# A minibinder against a Streptomyces TetR-family regulator

An arginine stands out at this binding site on a TetR-family transcriptional regulator from Streptomyces. Its long side chain offers both a surface to lean against and a positive charge to pair with.

Target sequence: MAYVSAEARREQLIEAAVRVIAREGADGATTRKIADEAKAPLASLHYCFQNKENLLLAVFAQLSEEMPVAADLPEGEGASLGDVLELCLTGAMRWSVENPVRARAMIEVTLWAERYDPELSVGFYATFLRSSEAVLRQVDVSLPDEELQSVLRVTMCLVDGLSLQLFSDGDKERTLRDTATACAMLKAFLKEGARETA

Starting binder: MKLTLEEIKALALEYAKAAKAIDDEESSDQTIADLFFSLGDYGVDPYDYLLDIVPILAEEGVDVKDFFGEYYEKAQ

Structure prediction before any mutation:
């Protein structure tokens, strides 16, 4: 009889959890539903994760690592801040369009993480901002920290908002068109800001 | 720190009765899982004692085939 490694079992259960969370929400995704989806015994879920909360934290961590960030995107030589933000926003939205189950699960677990331990949700956004800011600062050192962070937070809002509308009707083509509109708005804002500070 | 077999069985009964008293299925399931973590804290691998534990859980109403799946089959 072939032995399933603990690592393989963990991934099997995380993948099942993603599917159940996308359908039922984080609160509705009971350990029994997740184990059933994985076609694994309930005992194996508890062996791997101890409890539901640890499993949801593992899902949160894995989906967070899969999300494109500025550091993961091809560097645009001679690129403006707006060009890099366009790559980030477009990359995130392409990921969401191509992975709608994972994108929905990500939002569901983020809302759950906020309720479970607000410092986890704050920590996620802070880490994303720090990683993105470091890359973007290499492109443009002139923008004040507060303004760069605000633009990054707004960019994240656009990803979330566009994703929620994608979940409503599944319209992938409209989502990508609206992403392009959002990028144009960000670039226009950054161009106007540069003229004011020159 | 090691537990005797009698102590392992007593813990299994204690947790099974606690789980039986819980109406919420998720919390009841977690209580059975917590038995296994408690044994682990004492350095006991619960898998080595399934033949001793499972009958106690089944007597108290746990659906041991459903809960343990392949682990239950290995204990047969």
């Amino acid at each position: 009889m072939a032995y399933v490694s603990a690592e393989a079992r963990r991934e099997q259960l995380i993948e099942a959890a993603v599917r159940v969370i996308a359908r039922e929400g984080a609160d509705g995704a009971t350990t029994r539903k997740i184990a059933d989806e994985a076609k694994a015994p309930l005992a194996s879920l508890h062996y791997c994760f101890q409890n539901k909360e640890n499993l949801l934290l593992a899902v949160f961590a894995q989906l967070s690592e899969e999300m494109p960030v500025a550091a993961d995107l091809p560097e645009g030589e001679g690129a403006s801040l707006g060009d890099v933000l366009e790559l980030c926003l477009t990359g995130a939205m392409r990921w969401s369009v191509e992975n709608p189950v994972r994108a929905r699960a990500m939002i569901e677990v983020t809302l759950w993480a906020e309720r479970y331990d607000p410092e986890l949700s704050v920590g996620f956004y802070a880490t994303f901002l720090r990683s993105s800011e470091a890359v973007l600062r290499q492109v443009d050192v002139s923008l004040p920290d507060e303004e760069l962070q605000s633009v990054l937070r707004v960019t994240m809002c656009l990803v979330d908002g566009l994703s929620l509308q994608l979940f409503s009707d599944g319209d992938k083509e409209r989502t990508l068109r609206d992403t392009a509109t959002a990028c144009a708005m960000l670039k226009a804002f950054l161009k106007e800001g540069a003229r004011e500070t020159a | 720190m090691k537990l005797t077999l009698e102590e392992i069985k007593a813990l299994a009964l204690e947790y099974a009765k606690a789980a039986k008293a819980i109406d919420d299925e998720e919390s009841s399931d977690q209580t059975i899982a917590d038995l296994f973590f408690s044994l682990g804290d004492y350095g006991v691998d619960p898998y080595d004692y399934l033949l001793d534990i499972v009958p106690i859980l089944a007597e108290e109403g746990v659906d041991v085939k459903d809960f343990f799946g392949e682990y239950y089959e290995k204990a047969q």

All structures and binding outcomes described here come from computation, and none has been measured.

That arginine, target R32, initially forms salt bridges with binder E25, D29 and D66. The binder's helix 2 runs from target T30 and T31 past H46 to Q50, while a binder loop meets target L42 and A43 and leads into helix 4. Each variant is built from, and compared with, the best design so far, called the reference.

## Helix 2 and the loop

Following A33F and F67M, the complex with the target is predicted to be more stable. Binder A33 touches only target H46, whereas F33 also reaches L42 and A43. Binder M67 gives up the old ring's packing against that pair but keeps the backbone hydrogen bonds. The new ring may cover this nonpolar patch better, though neither mutation is tested alone. Both enter the reference.

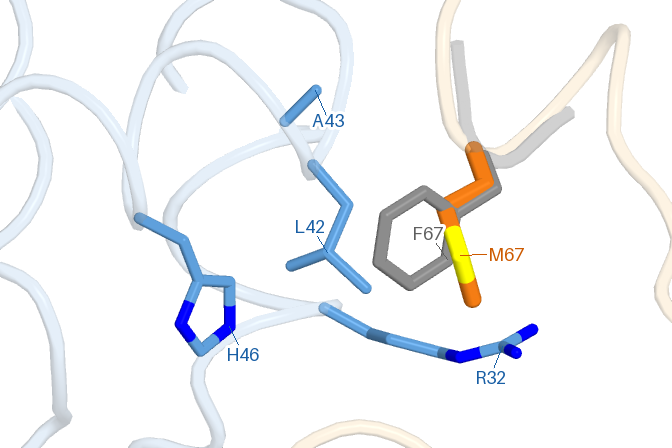
F67M beside target R32, L42, A43 and H46, with the old side chain gray, the new one orange and target residues blue. Here and below, any dashes link polar atoms that lie close in one sampled model; only those that persist from model to model count as bonds in the text.

Together, F33L, D66P, E70A and K74R make the modelled binding far worse, and no reliable pose emerges. In the reference, binder F33 covers the nonpolar patch, D66 and E70 pair with target R32 and R9 respectively, and binder K74 grazes target Y3. Reduced packing, lost charges or a proline-constrained loop could each contribute.

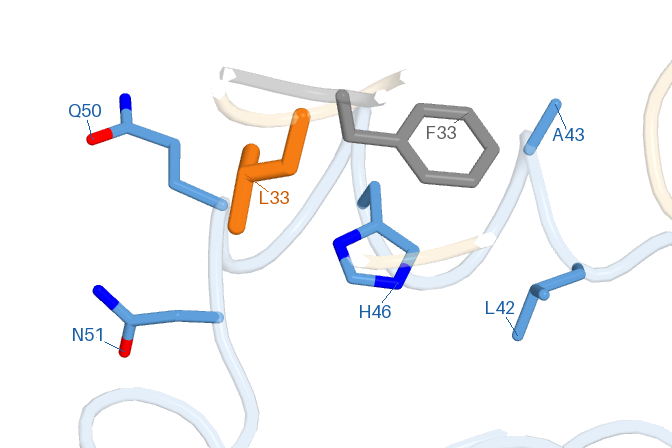
F33L laid onto the reference pose, near target L42, A43 and H46.

The E26R, F37L, F68T variant is predicted to lose much of its affinity, and its placement is uncertain. Binder E26 hydrogen-bonds to the backbone and side chain of target T31, and arginine cannot replace glutamate as an acceptor. The other mutations remove binder rings that rest on target Q50 and A43, so the cause may be shared.

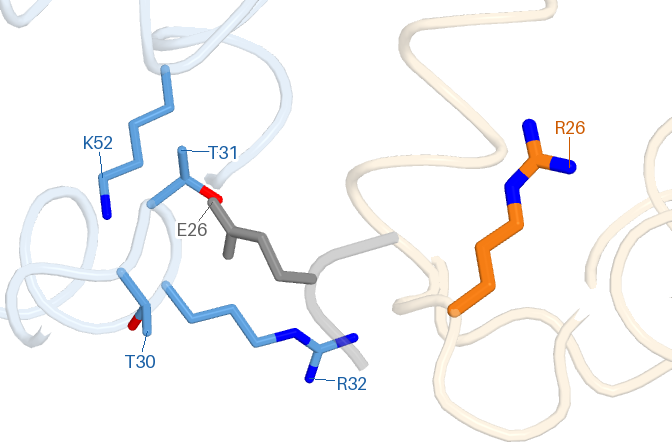
E26R laid onto the reference pose, near target T30, T31, R32 and K52.

## Helix 4

For Y71V with K74W, the computed verdict is worsened binding. Binder Y71 lies against target P41, A43 and S44, but neither new side chain finds a lasting contact. The salt bridge from binder E70 to target R9 also disappears, suggesting that this end of the binder loosens.

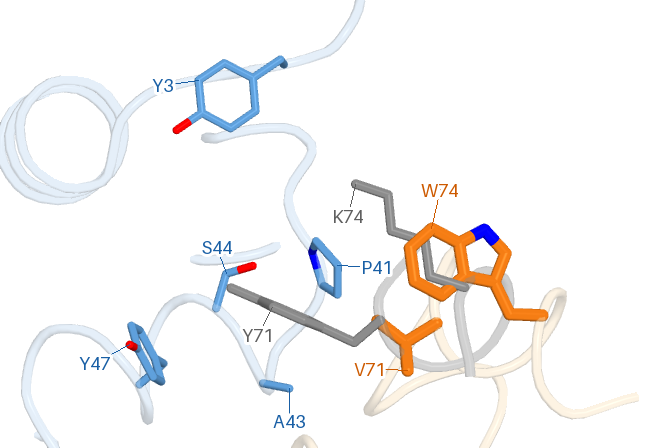
Y71V and K74W near target Y3, P41, A43 and S44.

## The polar contacts of helix 2

When Q30Y, M67Q and F68Y are introduced, the predicted complex is far weaker, with no dependable arrangement. Binder Q30 hydrogen-bonds to the backbone of target Q50 and touches N51, a geometry that a rigid tyrosine may not reproduce. The loop mutations also bring polar groups toward nonpolar target L42 and A43.

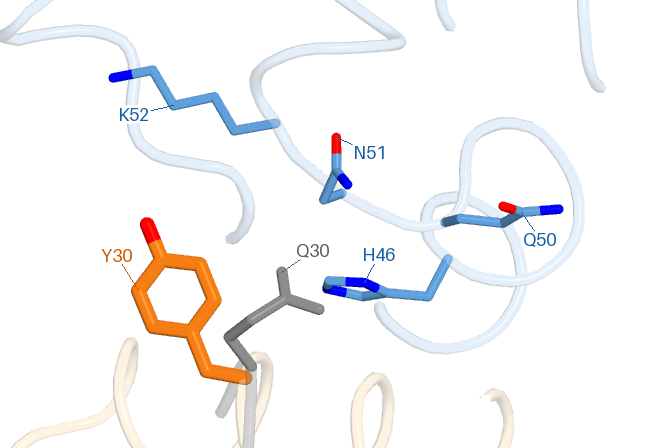
Q30Y laid onto the reference pose, near target H46, Q50 and N51.

Following E25Q, G40K and E59K, the modelled complex is more stable. Binder Q25 still leans on target R32 without the salt bridge, so that charge pair appears dispensable. Binder K40 only brushes target Y47, and position 59 makes no persistent contact before or after. These contacts do not explain the gain. All three mutations are carried forward.

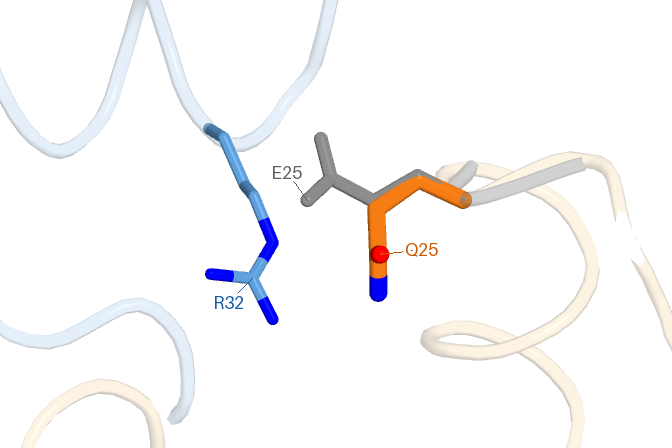
E25Q beside target R32.

E26L and E70D are predicted to make the binder bind far worse, and leave its position unresolved. Binder E70 has no stable target contact in the current reference, so suspicion falls on E26L. Leucine could offer packing near target T30 and T31, but its side chain cannot make glutamate's hydrogen bonds.

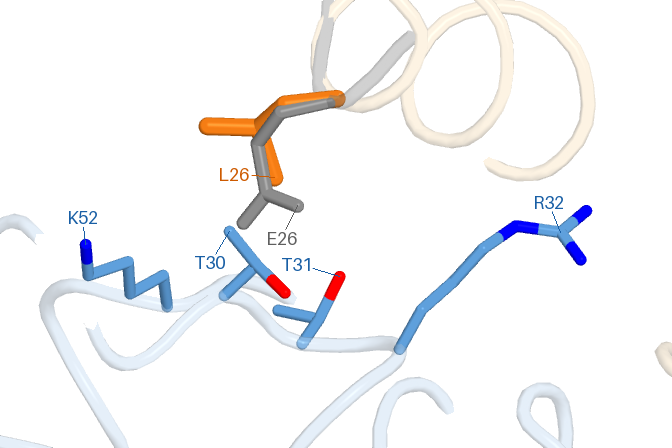
E26L near target T30, T31, R32 and K52.

The Q25E, F33L variant suffers a large loss of predicted affinity, with no convincing pose. Q25E restores a residue that earlier docked designs tolerate, which points toward F33L. Leucine is hydrophobic too, but may lack the breadth to span target L42, A43 and H46 as the ring does.

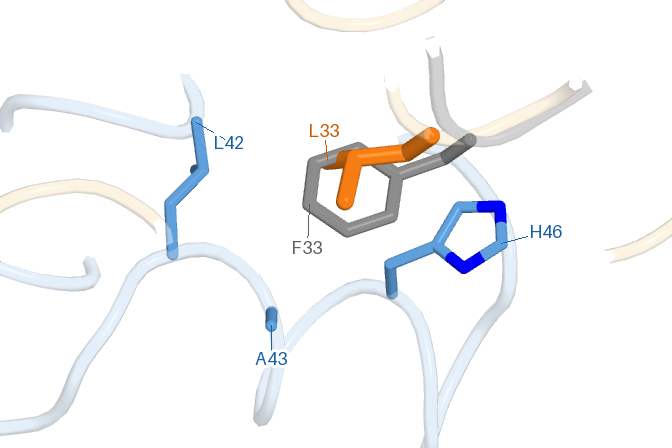
F33L near target L42, A43 and H46.

## Behind the contact surface

For L11F with S28Q, the computed verdict is improved binding. Neither binder position, in helix 1 and helix 2 respectively, holds a target contact before or after. Elsewhere, binder D29 and D63 gain packing against target R32, and D63 adds a backbone hydrogen bond to it, while binder Q25 loses its contact. A small structural adjustment may be responsible. Both mutations join the reference.

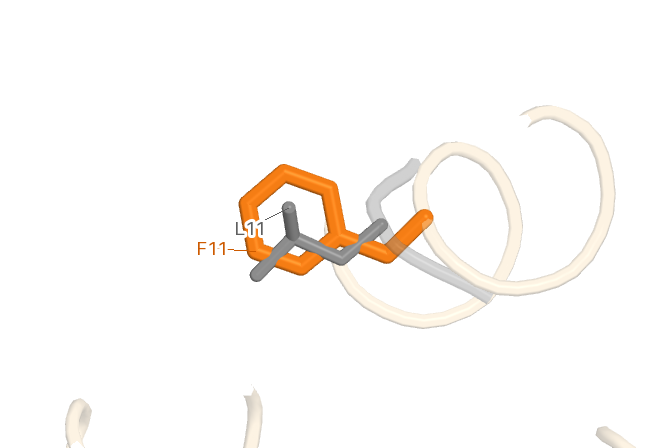
L11F, with no target residue near enough to draw.

## The loop and the helix 4 edge

When F37Q, Y47R, D66P and F68L are introduced into the binder, the modelled complex is far weaker and has no well-defined geometry. Three binder rings go at once: F37 from target Q50, and Y47 and F68 from target A43. Binder D66 now shares a backbone hydrogen bond with target L42, which proline might disturb by restricting the loop's shape.

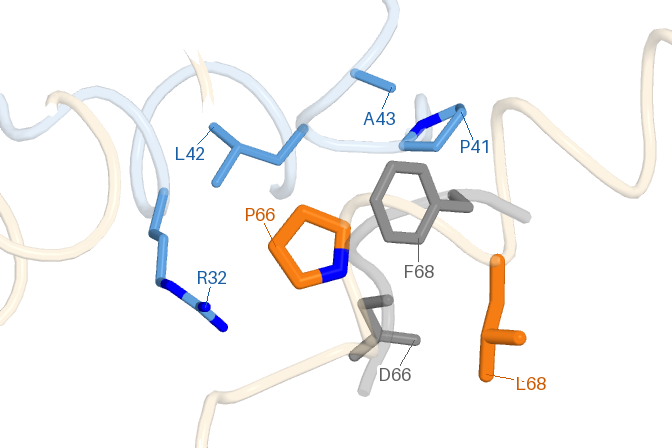
F68L and D66P laid onto the reference pose, near target R32, P41, L42 and A43.

Following A21E and Y71E, the complex is expected to be much less stable. Binder E71 loses the tyrosine's packing against target P41, A43 and S44, and position 21 stays off the interface. Target R32 also changes partners, losing backbone hydrogen bonds with binder D63 and K65 while regaining Q25 packing and the D66 salt bridge. An added salt bridge evidently does not guarantee a better prediction.

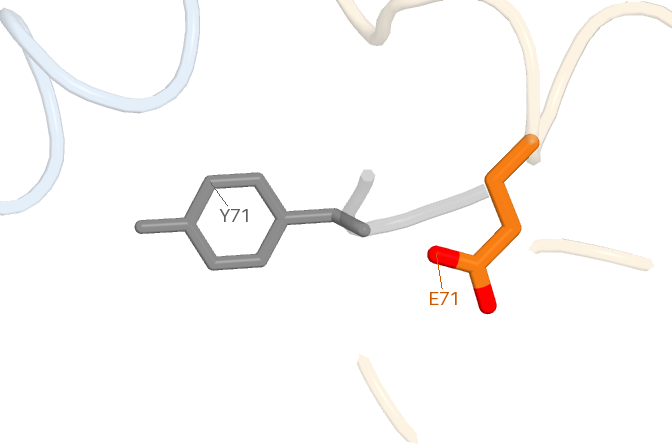
Y71E with the old binder laid onto the new pose, and no target residue near enough to draw.

A21E, P55E and Y71E together make the predicted binding worse. Binder E71 only skims target A43 and S44, and binder D63 loses its hold on target R32 as Q25 returns to it. The drop is smaller than without P55E, but binder position 55 has no lasting target contact to explain the difference.

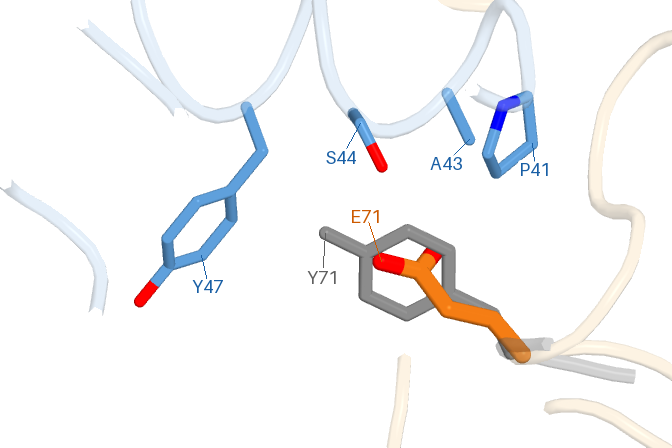
Y71E near target P41, A43, S44 and Y47.

The Q30M, K65I, M67S, F68I variant loses a great deal of computed affinity and cannot be placed reliably. Methionine lacks the amide with which binder Q30 bonds to the backbone of target Q50. Binder K65 and M67 hydrogen-bond through their backbones, so their replacements could do so in principle, but changing them along with F68 may reshape the loop.

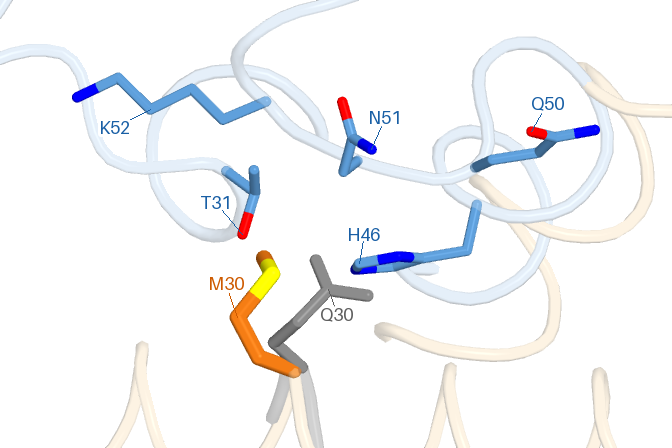
Q30M laid onto the reference pose, near target H46, Q50 and N51.

When L35G, Y49F, V62I and Y71E are introduced, the predicted complex is tighter. None of the new residues holds a steady target contact, and the packing of binder Y71 is lost, as is the bond from binder K65 to target R32. Meanwhile, binder F37 moves from target Q50 onto target H46 and Y47, where aromatic packing may compensate. Y71 is therefore dispensable in this setting, although nothing shows that Y71E itself helps. All four mutations pass into the reference.

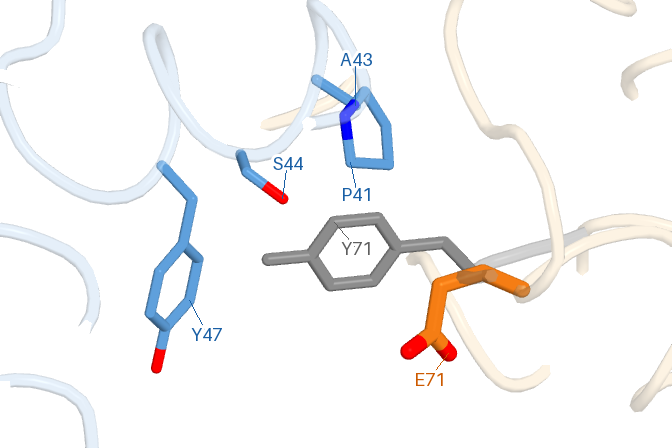
Y71E beside target P41, A43, S44 and Y47.

## Around target R32 and L42

For E26K, D29V and F33Y, the computed verdict is greatly worsened binding, with no trustworthy pose. Binder K26 reverses the charge beside target T31, and binder V29 cannot form the salt bridge to target R32. Binder Y33 keeps a ring but adds a hydroxyl that may be costly to bury. Their separate effects are unknown.

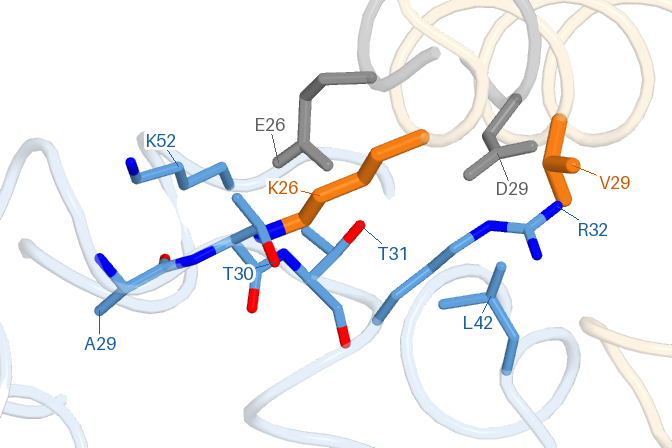
E26K and D29V laid onto the reference pose, near target T30, T31, R32 and L42.

D66V with F68I makes the modelled binding far worse. Binder I68 merely grazes target P41, whereas F68 sits against target A43. The backbone hydrogen bond with target L42 passes from binder M67 to V66. This suggests that the loop slips, perhaps because both new side chains branch close to the backbone.

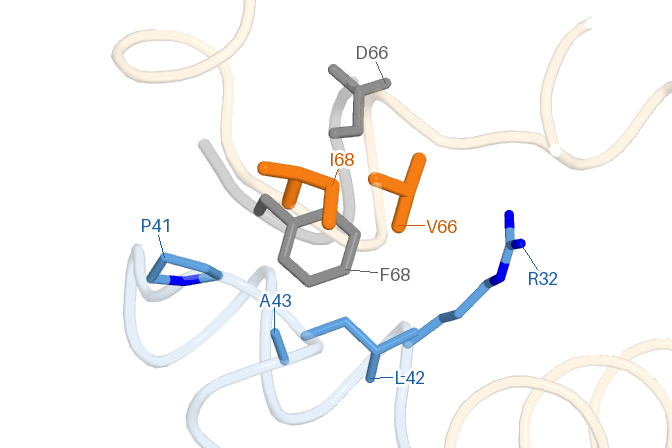
D66V and F68I near target R32, P41, L42 and A43.

## The interface as a whole

The best design overall is the variant that adds L35G, Y49F, V62I and Y71E to the earlier A33F, F67M, E25Q, G40K, E59K, L11F and S28Q. It is predicted to bind far better than the starting binder, through a well-defined interface.

Final binder: MKLTLEEIKAFALEYAKAAKAIDDQESQDQTIFDGFFSLKDYGVDPYDFLLDIVPILAKEGIDVKDMFGEEYEKAQ

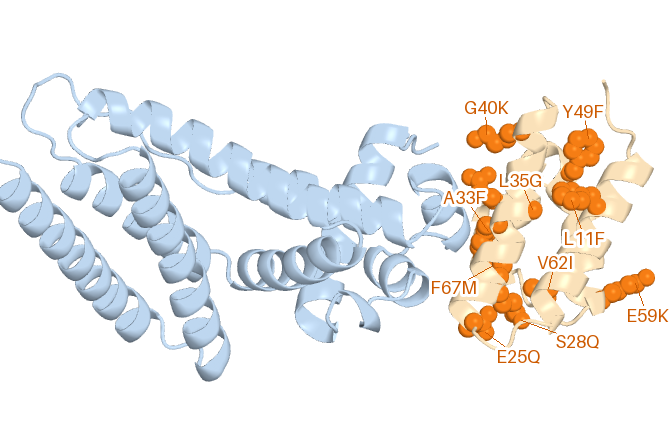
The whole final complex, with the target pale blue, the binder pale orange and side chains that differ from the start as orange spheres.

Along helix 2, the predictions favor polar side chains with specific partners. Binder E26 supplies a carboxylate to target T31, binder D29 an acid to target R32, and binder Q30 an amide to the backbone of target Q50. A neutral glutamine suffices at binder position 25. Beside these, they favor phenylalanine at binder 33, across target L42, A43 and H46, and at binder 37, against target H46 and Y47.

In the loop, they favor a shape that presents the backbone of binder M67 to target L42 and A43, with the ring of binder F68 on target A43. Positions away from the interface are worth varying, since they may adjust these contacts indirectly.

Because the mutations come in groups, the warnings are inferences. The predictions argue against basic or nonpolar residues at binder 26, losing the acid at 29 or the amide at 30, proline or valine at 66, and replacing the phenylalanines at 33, 37 and 68.